The starting design is a 71-residue minibinder set against a quercetin 2,3-dioxygenase C-terminal cupin domain-containing protein from Actinomycetes.

Target: MPDEAGITPGYEQLEIDHELLAGGLVPVASGMPDYADHSAIRIKNKYAAMHVARLQPGQAPITLPDAPFLHVFVARGEASMEGVGILAEGDAVRLSGGGGQQMTTGAGAEIIVWEMHATIAG

Starting binder: DEPFAFALRFSPEELEALAADGVYIGHASDDRYAVSLLVERHPDTLTVTKIALDRETSRVTAHQYDLPLAR

Here is the predicted structure of the unmutated complex.
């Protein structure tokens, strides 16, 4: 039903409250075929997926996606990443040739993780 | 108030990453929102994908733009 159709043609949304309570990575946006049947928001880039996690104090480590390129941002709190060390709020890390690194938190954190499966072939 | 207007400003470092890598990921956060930008350089355009998490509602929204490159 087109009650508000035609007002925001590029607008898409997703509610992830229940998924975030589990403390793991939640895919929220992707154009990858692997996520085509997922509830994540579809985006034009076909090689990337964005994840969000809210890490709880005392939870088991999360494992980063298996991808050749990762970009990790600590939006809130503080987290520790295997092989890198402590990331403070506002820190970002780019990883190449990786995947499978674990992340933990002491006091809680909110993180954004992009996985990217293509090089920049121009 | 338009949430995307300020997100389209690029620092010199961001522009260099786009020139070298063809892709840039930027981020910002305040008390309510966490925002990521995925910027892709194509021959005649930039494709900008802005994704925001509203911490008060746990809602994620996405907006996508194609901006022409002046060449």

Every structure and binding outcome here is a computed prediction, and none comes from an experiment.

The binder presents four strands. The fourth pairs backbone to backbone with the target's Glu12, Leu14 and Ile16, extending a sheet across the two chains. On the first three, the binder's Ile25, His27, Ser36, Leu38 and Ile51 cover a largely nonpolar target surface that includes Met50, Phe73 and Trp114. Salt bridges join the binder's Asp21, Arg55 and Asp66 to the target's Arg94, Glu110 and Lys44, respectively.

Each variant makes swaps in the binder and is compared with the template, the best design so far.

## Variant 1: positions 29, 55, 58 and 61

Were the binder to take on serine 29 to proline, arginine 55 to phenylalanine, serine 58 to aspartate and threonine 61 to proline, the predicted result would be a large loss of binding. No reliable pose emerges. Proline lacks a backbone NH and may disrupt both strands it enters. Phe55 cannot keep the salt bridge to the target's Glu110, and Asp58 would put like charge beside the target's Asp17.

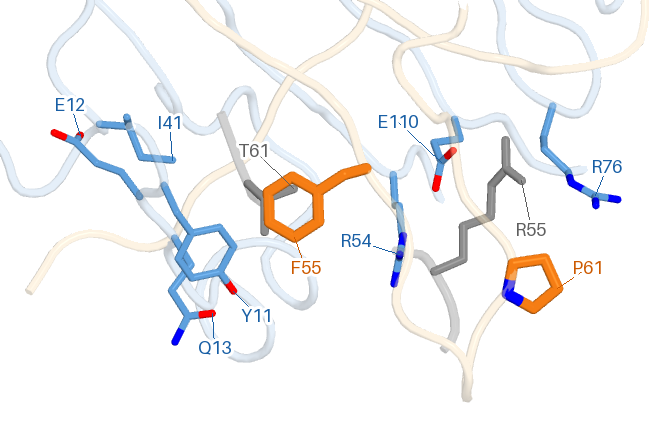
Arginine 55 to phenylalanine and threonine 61 to proline are laid onto the template's pose near the target's Tyr11, Gln13, Arg76 and Glu110, with old side chains gray, new ones orange and target residues blue. Throughout, dashed lines are the polar contacts of just the one model drawn; the text follows the consensus of the predictions, so the two can differ.

## Variant 2: position 62

Applied to this binder, alanine 62 to valine is predicted to be roughly neutral. Like alanine, valine hydrogen-bonds through its backbone to the target's Glu12 and rests on Ile41. The extra bulk seems tolerated but finds no new partner, so the template stays.

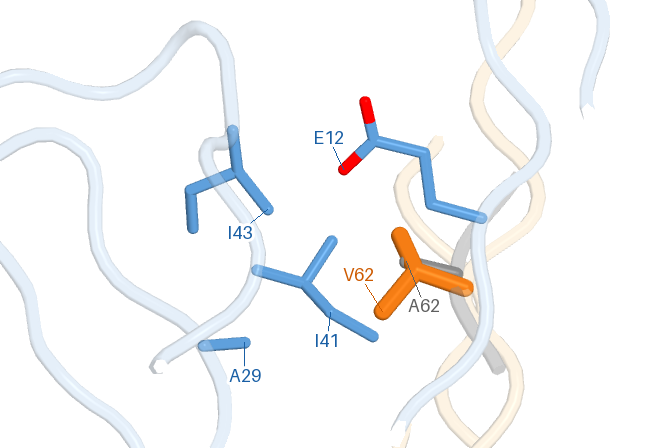
Alanine 62 to valine is shown with the target's Glu12, Ala29, Ile41 and Ile43.

## Variant 3: positions 40, 49 and 62

Glutamate 40 to histidine, threonine 49 to glycine and alanine 62 to phenylalanine seem, in the model, to hurt binding. His40 keeps a hydrogen bond to the target's Asn45, but Gly49 gives up the target's Ile43. Phe62 now reaches Ile43, while the binder's Gln64 loses both that contact and its bond to the target's Lys44 backbone. The ring may be crowding its neighbor.

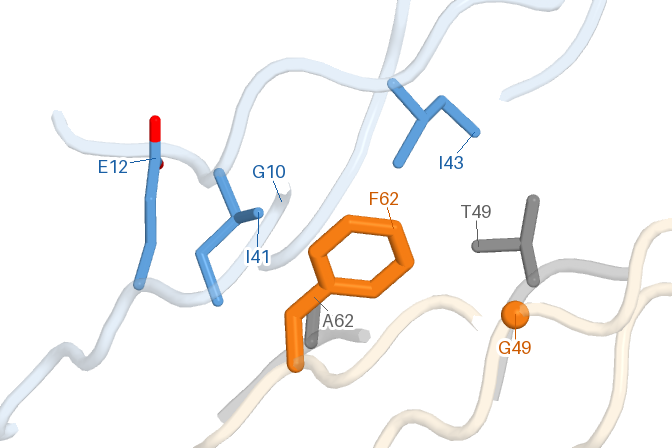
Alanine 62 to phenylalanine and threonine 49 to glycine appear with the target's Gly10, Glu12, Ile41 and Ile43.

## Variant 4: positions 21, 25, 30 and 62

Versus the template, a variant with aspartate 21 to phenylalanine, isoleucine 25 to histidine, aspartate 30 to glutamine and alanine 62 to isoleucine is predicted to bind far worse. Phe21 forfeits the salt bridge to the target's Arg94, and the more polar His25 leaves the target's Trp114 and Met116. The binder shifts, and its His27 and Ser29 come off the target's Phe73. Ile62 gains packing, apparently too little to compensate.

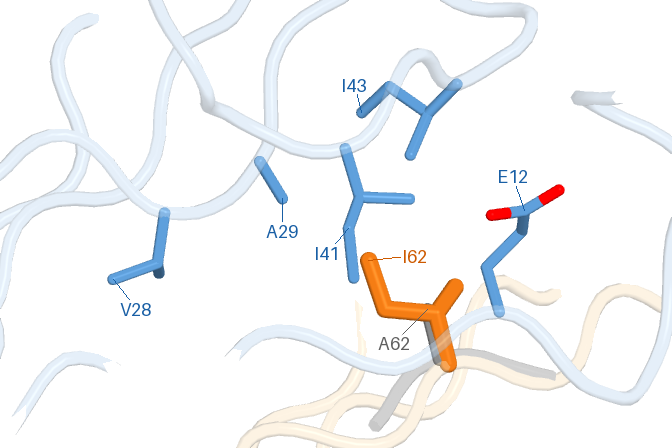
Alanine 62 to isoleucine is shown with the target's Glu12, Ala29, Ile41 and Ile43.

## Variant 5: positions 21, 25, 53 and 62

With aspartate 21 to leucine, isoleucine 25 to threonine, leucine 53 to glutamine and alanine 62 to glycine, the expected result is a loss of binding. Thr25 hydrogen-bonds to the target's His71, and Gln53 to its Arg54 and Glu110. However, the Arg94 salt bridge goes, Thr25 misses the target's Met116, and Gly62 only grazes its Ile41. New hydrogen bonds, which compete with water, probably repay little of that.

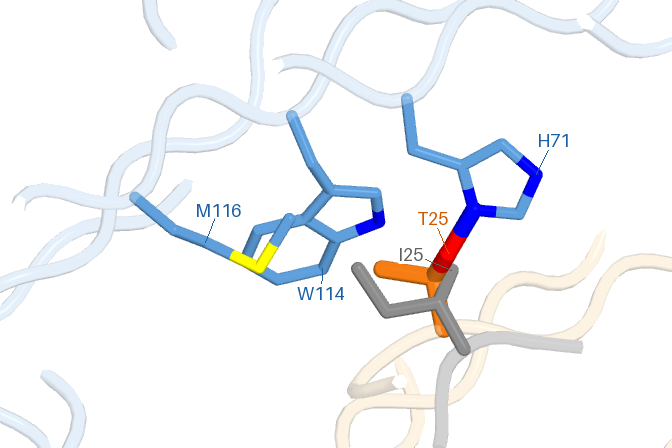
Isoleucine 25 to threonine appears with the target's His71, Trp114 and Met116.

## Variant 6: positions 23, 29, 40 and 64

Valine 23 to leucine, serine 29 to leucine, glutamate 40 to leucine and glutamine 64 to isoleucine are together predicted to be detrimental. Leu23 moves from the target's Ile120 to Met116. The other three keep some packing but lose side-chain hydrogen bonds to the target's Asn45 and the backbones of its Ala75 and Lys44. The binder's Arg55 also loses its salt bridge. Although Ile64 gains a backbone bond to the target's Gly10, these edges appear to prefer polar partners.

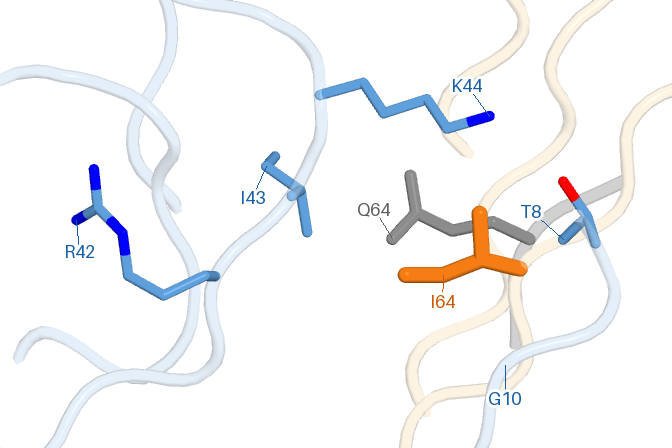
Glutamine 64 to isoleucine is shown with the target's Gly10, Ile43 and Lys44.

## Variant 7: positions 55, 60, 62 and 66

Arginine 55 to glutamine, valine 60 to threonine, alanine 62 to arginine and aspartate 66 to asparagine seem to hurt predicted binding badly. The model cannot settle on a placement. Neutral amides cannot keep the salt bridges to the target's Glu110 and Lys44, and Thr60 would bring a hydroxyl among the target's Ile16, Val28 and Ile41. Either could matter, as could Arg62.

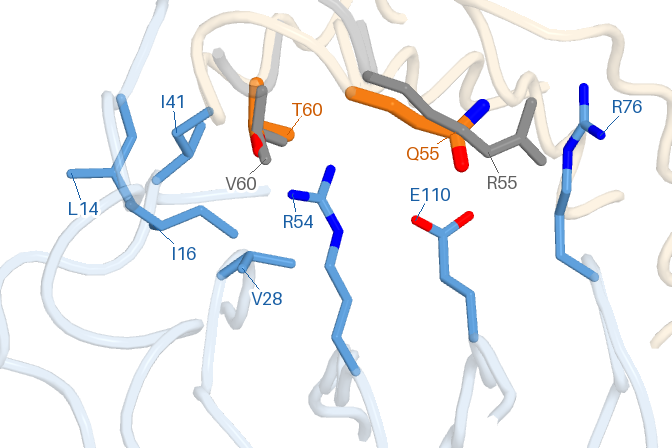
Valine 60 to threonine and arginine 55 to glutamine are laid onto the template's pose near the target's Ile16, Val28, Ile41 and Glu110.

## Variant 8: positions 27, 36, 61 and 63

A variant with histidine 27 to aspartate, serine 36 to glycine, threonine 61 to glutamate and histidine 63 to phenylalanine is predicted to bind better than the template. Asp27 stays on the target's Phe73 and adds Ile112, along with hydrogen bonds to His71 and Trp114, whose ring NH groups suit a carboxylate. The other three positions lose packing, making Asp27 the likeliest contributor, though it is not tested alone. This variant becomes the template.

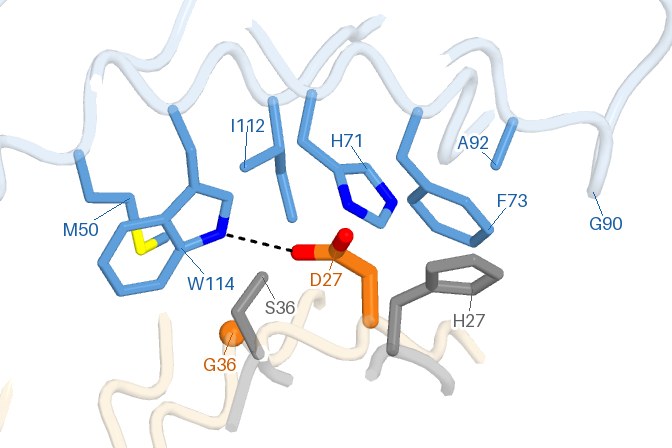
Histidine 27 to aspartate and serine 36 to glycine appear with the target's Met50, His71, Phe73 and Trp114.

## Variant 9: position 58

Were the binder to take on serine 58 to asparagine, predicted binding would hardly change. Asparagine keeps the hydrogen bond to the target's Asp17, adds bonds to Arg54 and the Ile16 backbone, and touches Leu20. The contacts do not explain why this brings no gain. Ser58 stays.

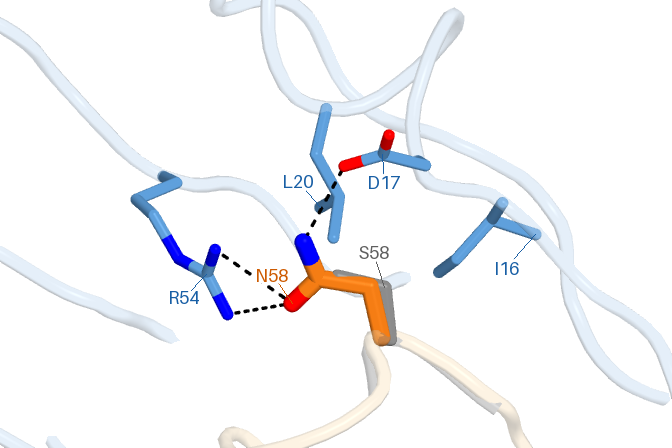
Serine 58 to asparagine is shown with the target's Ile16, Asp17, Leu20 and Arg54.

## Variant 10: positions 10, 51, 58 and 64

Phenylalanine 10 to leucine, isoleucine 51 to valine, serine 58 to glycine and glutamine 64 to glutamate are predicted to be about neutral as a set. Position 10 stays off the interface. The shorter Val51 loses the target's Trp114, and Gly58 trades contact with the target's Asp17 for a backbone bond to Ile16. Glu64 keeps glutamine's contacts with the target's Ile43 and Lys44. The template is unchanged.

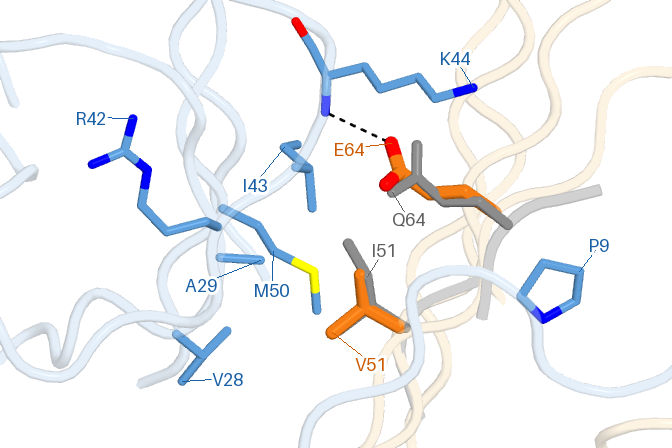
Glutamine 64 to glutamate and isoleucine 51 to valine appear with the target's Ala29, Ile43, Lys44 and Met50.

## Variant 11: position 64

On its own, glutamine 64 to glutamate seems to help predicted binding. It keeps its hold on the target's Ile43 and Lys44 and adds a backbone bond to Gly10, lengthening the strand pairing. That bond also forms with Ile64, so the negative charge near Lys44 may matter too, although no salt bridge appears between them. The other swaps in variant 10 probably masked the benefit. Glu64 joins the template.

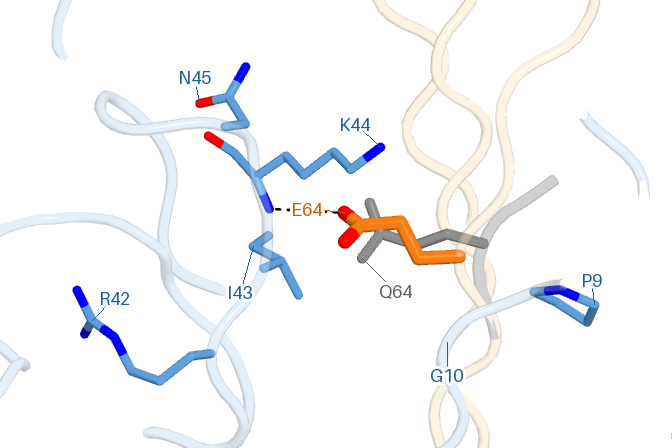
Glutamine 64 to glutamate is shown with the target's Gly10, Ile43, Lys44 and Asn45.

## Variant 12: position 51

Versus the template, isoleucine 51 to lysine is predicted to bind far worse. No trustworthy pose is found. Isoleucine lies against the target's Ala29 and Met50, where lysine would probably bury a charge with no partner. This single swap points to a need for nonpolar packing, consistent with valine being tolerated in variant 10.

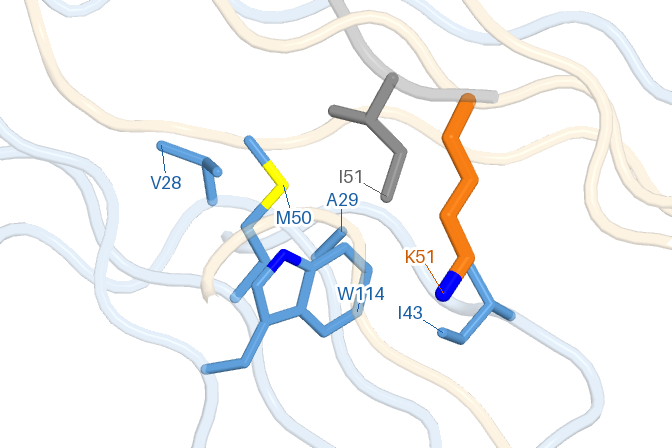
Isoleucine 51 to lysine is laid onto the template's pose near the target's Ala29, Met50 and Trp114.

## Variant 13: positions 2, 36 and 61

With glutamate 2 to proline, glycine 36 to serine and glutamate 61 to threonine, the predicted result is an improvement in binding. Pro2 makes no lasting contact, and the other two restore starting residues. Ser36 packs against the target's Met50 and Trp114 and hydrogen-bonds to the latter, which Asp27 no longer does. Thr61, a good strand former, gives up a hydrogen bond to the target's Tyr11 but spans both Tyr11 and Gln13. Restored packing may explain the gain, and all three swaps enter the template.

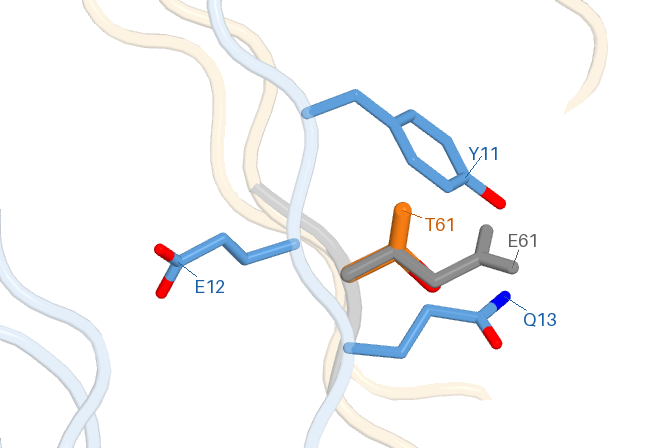
Glutamate 61 to threonine appears with the target's Tyr11, Glu12 and Gln13.

## Variant 14: positions 23, 27, 60 and 61

Valine 23 to serine, aspartate 27 to glycine, valine 60 to phenylalanine and threonine 61 to alanine are predicted to be strongly detrimental. The three smaller residues lose the target's Met116, His71 and Gln13, respectively, and the binder's Ser36 slips off the target's Met50 and Trp114. Phe60 keeps valine's contacts and adds the target's Val52, but its bulk may pry nearby surfaces apart.

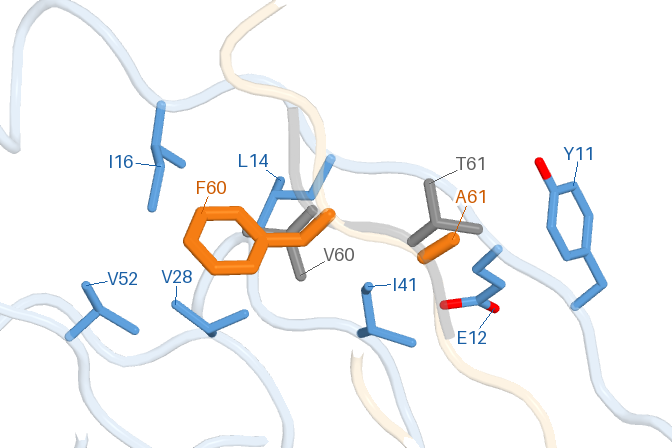
Valine 60 to phenylalanine and threonine 61 to alanine are shown with the target's Tyr11, Ile16, Val28 and Val52.

## Variant 15: positions 1, 53 and 67

Aspartate 1 to isoleucine, leucine 53 to isoleucine and leucine 67 to alanine seem, in the model, to hurt binding greatly. Ile1 finds the target's Tyr11, and Ile53 meets its Met50, Val52 and Ile112. Ala67 loses only a faint touch on the target's Ile7, and the binder's Ser58 drops its bond to the target's Arg54. These contacts do not explain so large a decline.

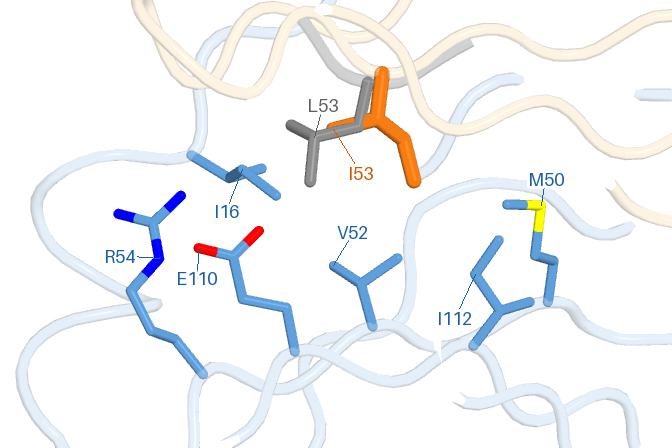
Leucine 53 to isoleucine appears with the target's Met50, Val52 and Ile112.

## Variant 16: positions 62, 63 and 68

A variant with alanine 62 to lysine, phenylalanine 63 to isoleucine and proline 68 to tyrosine is predicted to bind about as well as the template. Lys62 stays on the target's Ile41 and reaches Glu12 for a salt bridge, so this charge has a partner. Ile63 touches the target's Met1 and Tyr11, while Tyr68 stays clear. The binder's Ile51 exchanges the target's Trp114 for Ala29. The template stands.

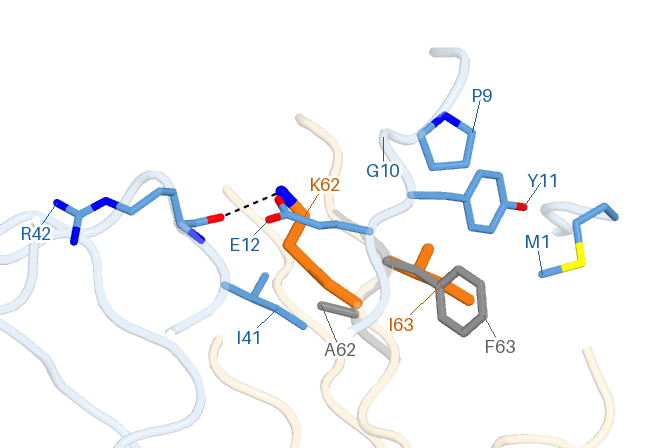
Alanine 62 to lysine and phenylalanine 63 to isoleucine are shown with the target's Met1, Tyr11, Glu12 and Ile41.

## What the target wants

The best design is variant 13, which differs from the start by Pro2, Asp27, Phe63 and Glu64. It is predicted to bind far better, with a confidently modelled interface.

Final binder: DPPFAFALRFSPEELEALAADGVYIGDASDDRYAVSLLVERHPDTLTVTKIALDRETSRVTAFEYDLPLAR

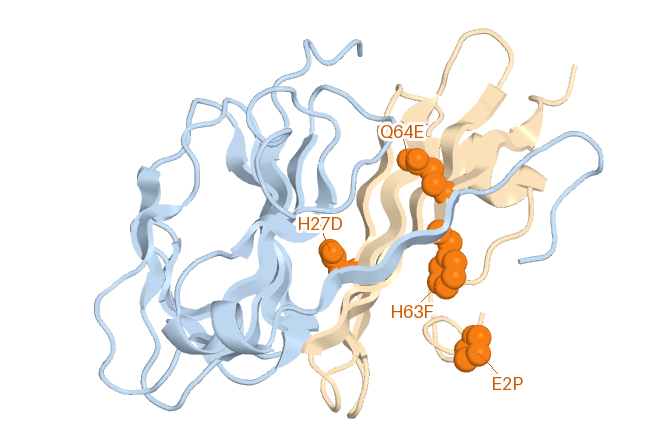
The final complex shows the target in pale blue, the binder in pale orange and side chains that differ from the start as orange spheres.

The predictions favor an unbroken fourth strand paired with the target from Gly10 to Ile16, carrying nonpolar Val60 and strand-friendly Thr61. Alanine suffices at binder position 62, though valine and lysine can fit. Over the target's Met50 and Trp114 region, they favor aliphatic side chains at binder positions 25, 38 and 51, with a small serine at 36.

Around that core, they favor matched polar groups: the binder's Asp27 by the target's His71, Ser29 by Ala75, Glu40 by Asn45, Arg55 by Glu110, and Glu64 and Asp66 by Lys44. Single swaps support Ile51 and Glu64, while the other preferences are less certain.

The predictions argue against burying an unpaired charge, placing proline within the contact strands, trimming side chains that pack, and making polar edges greasy. Extra contacts alone do not reliably improve predicted binding.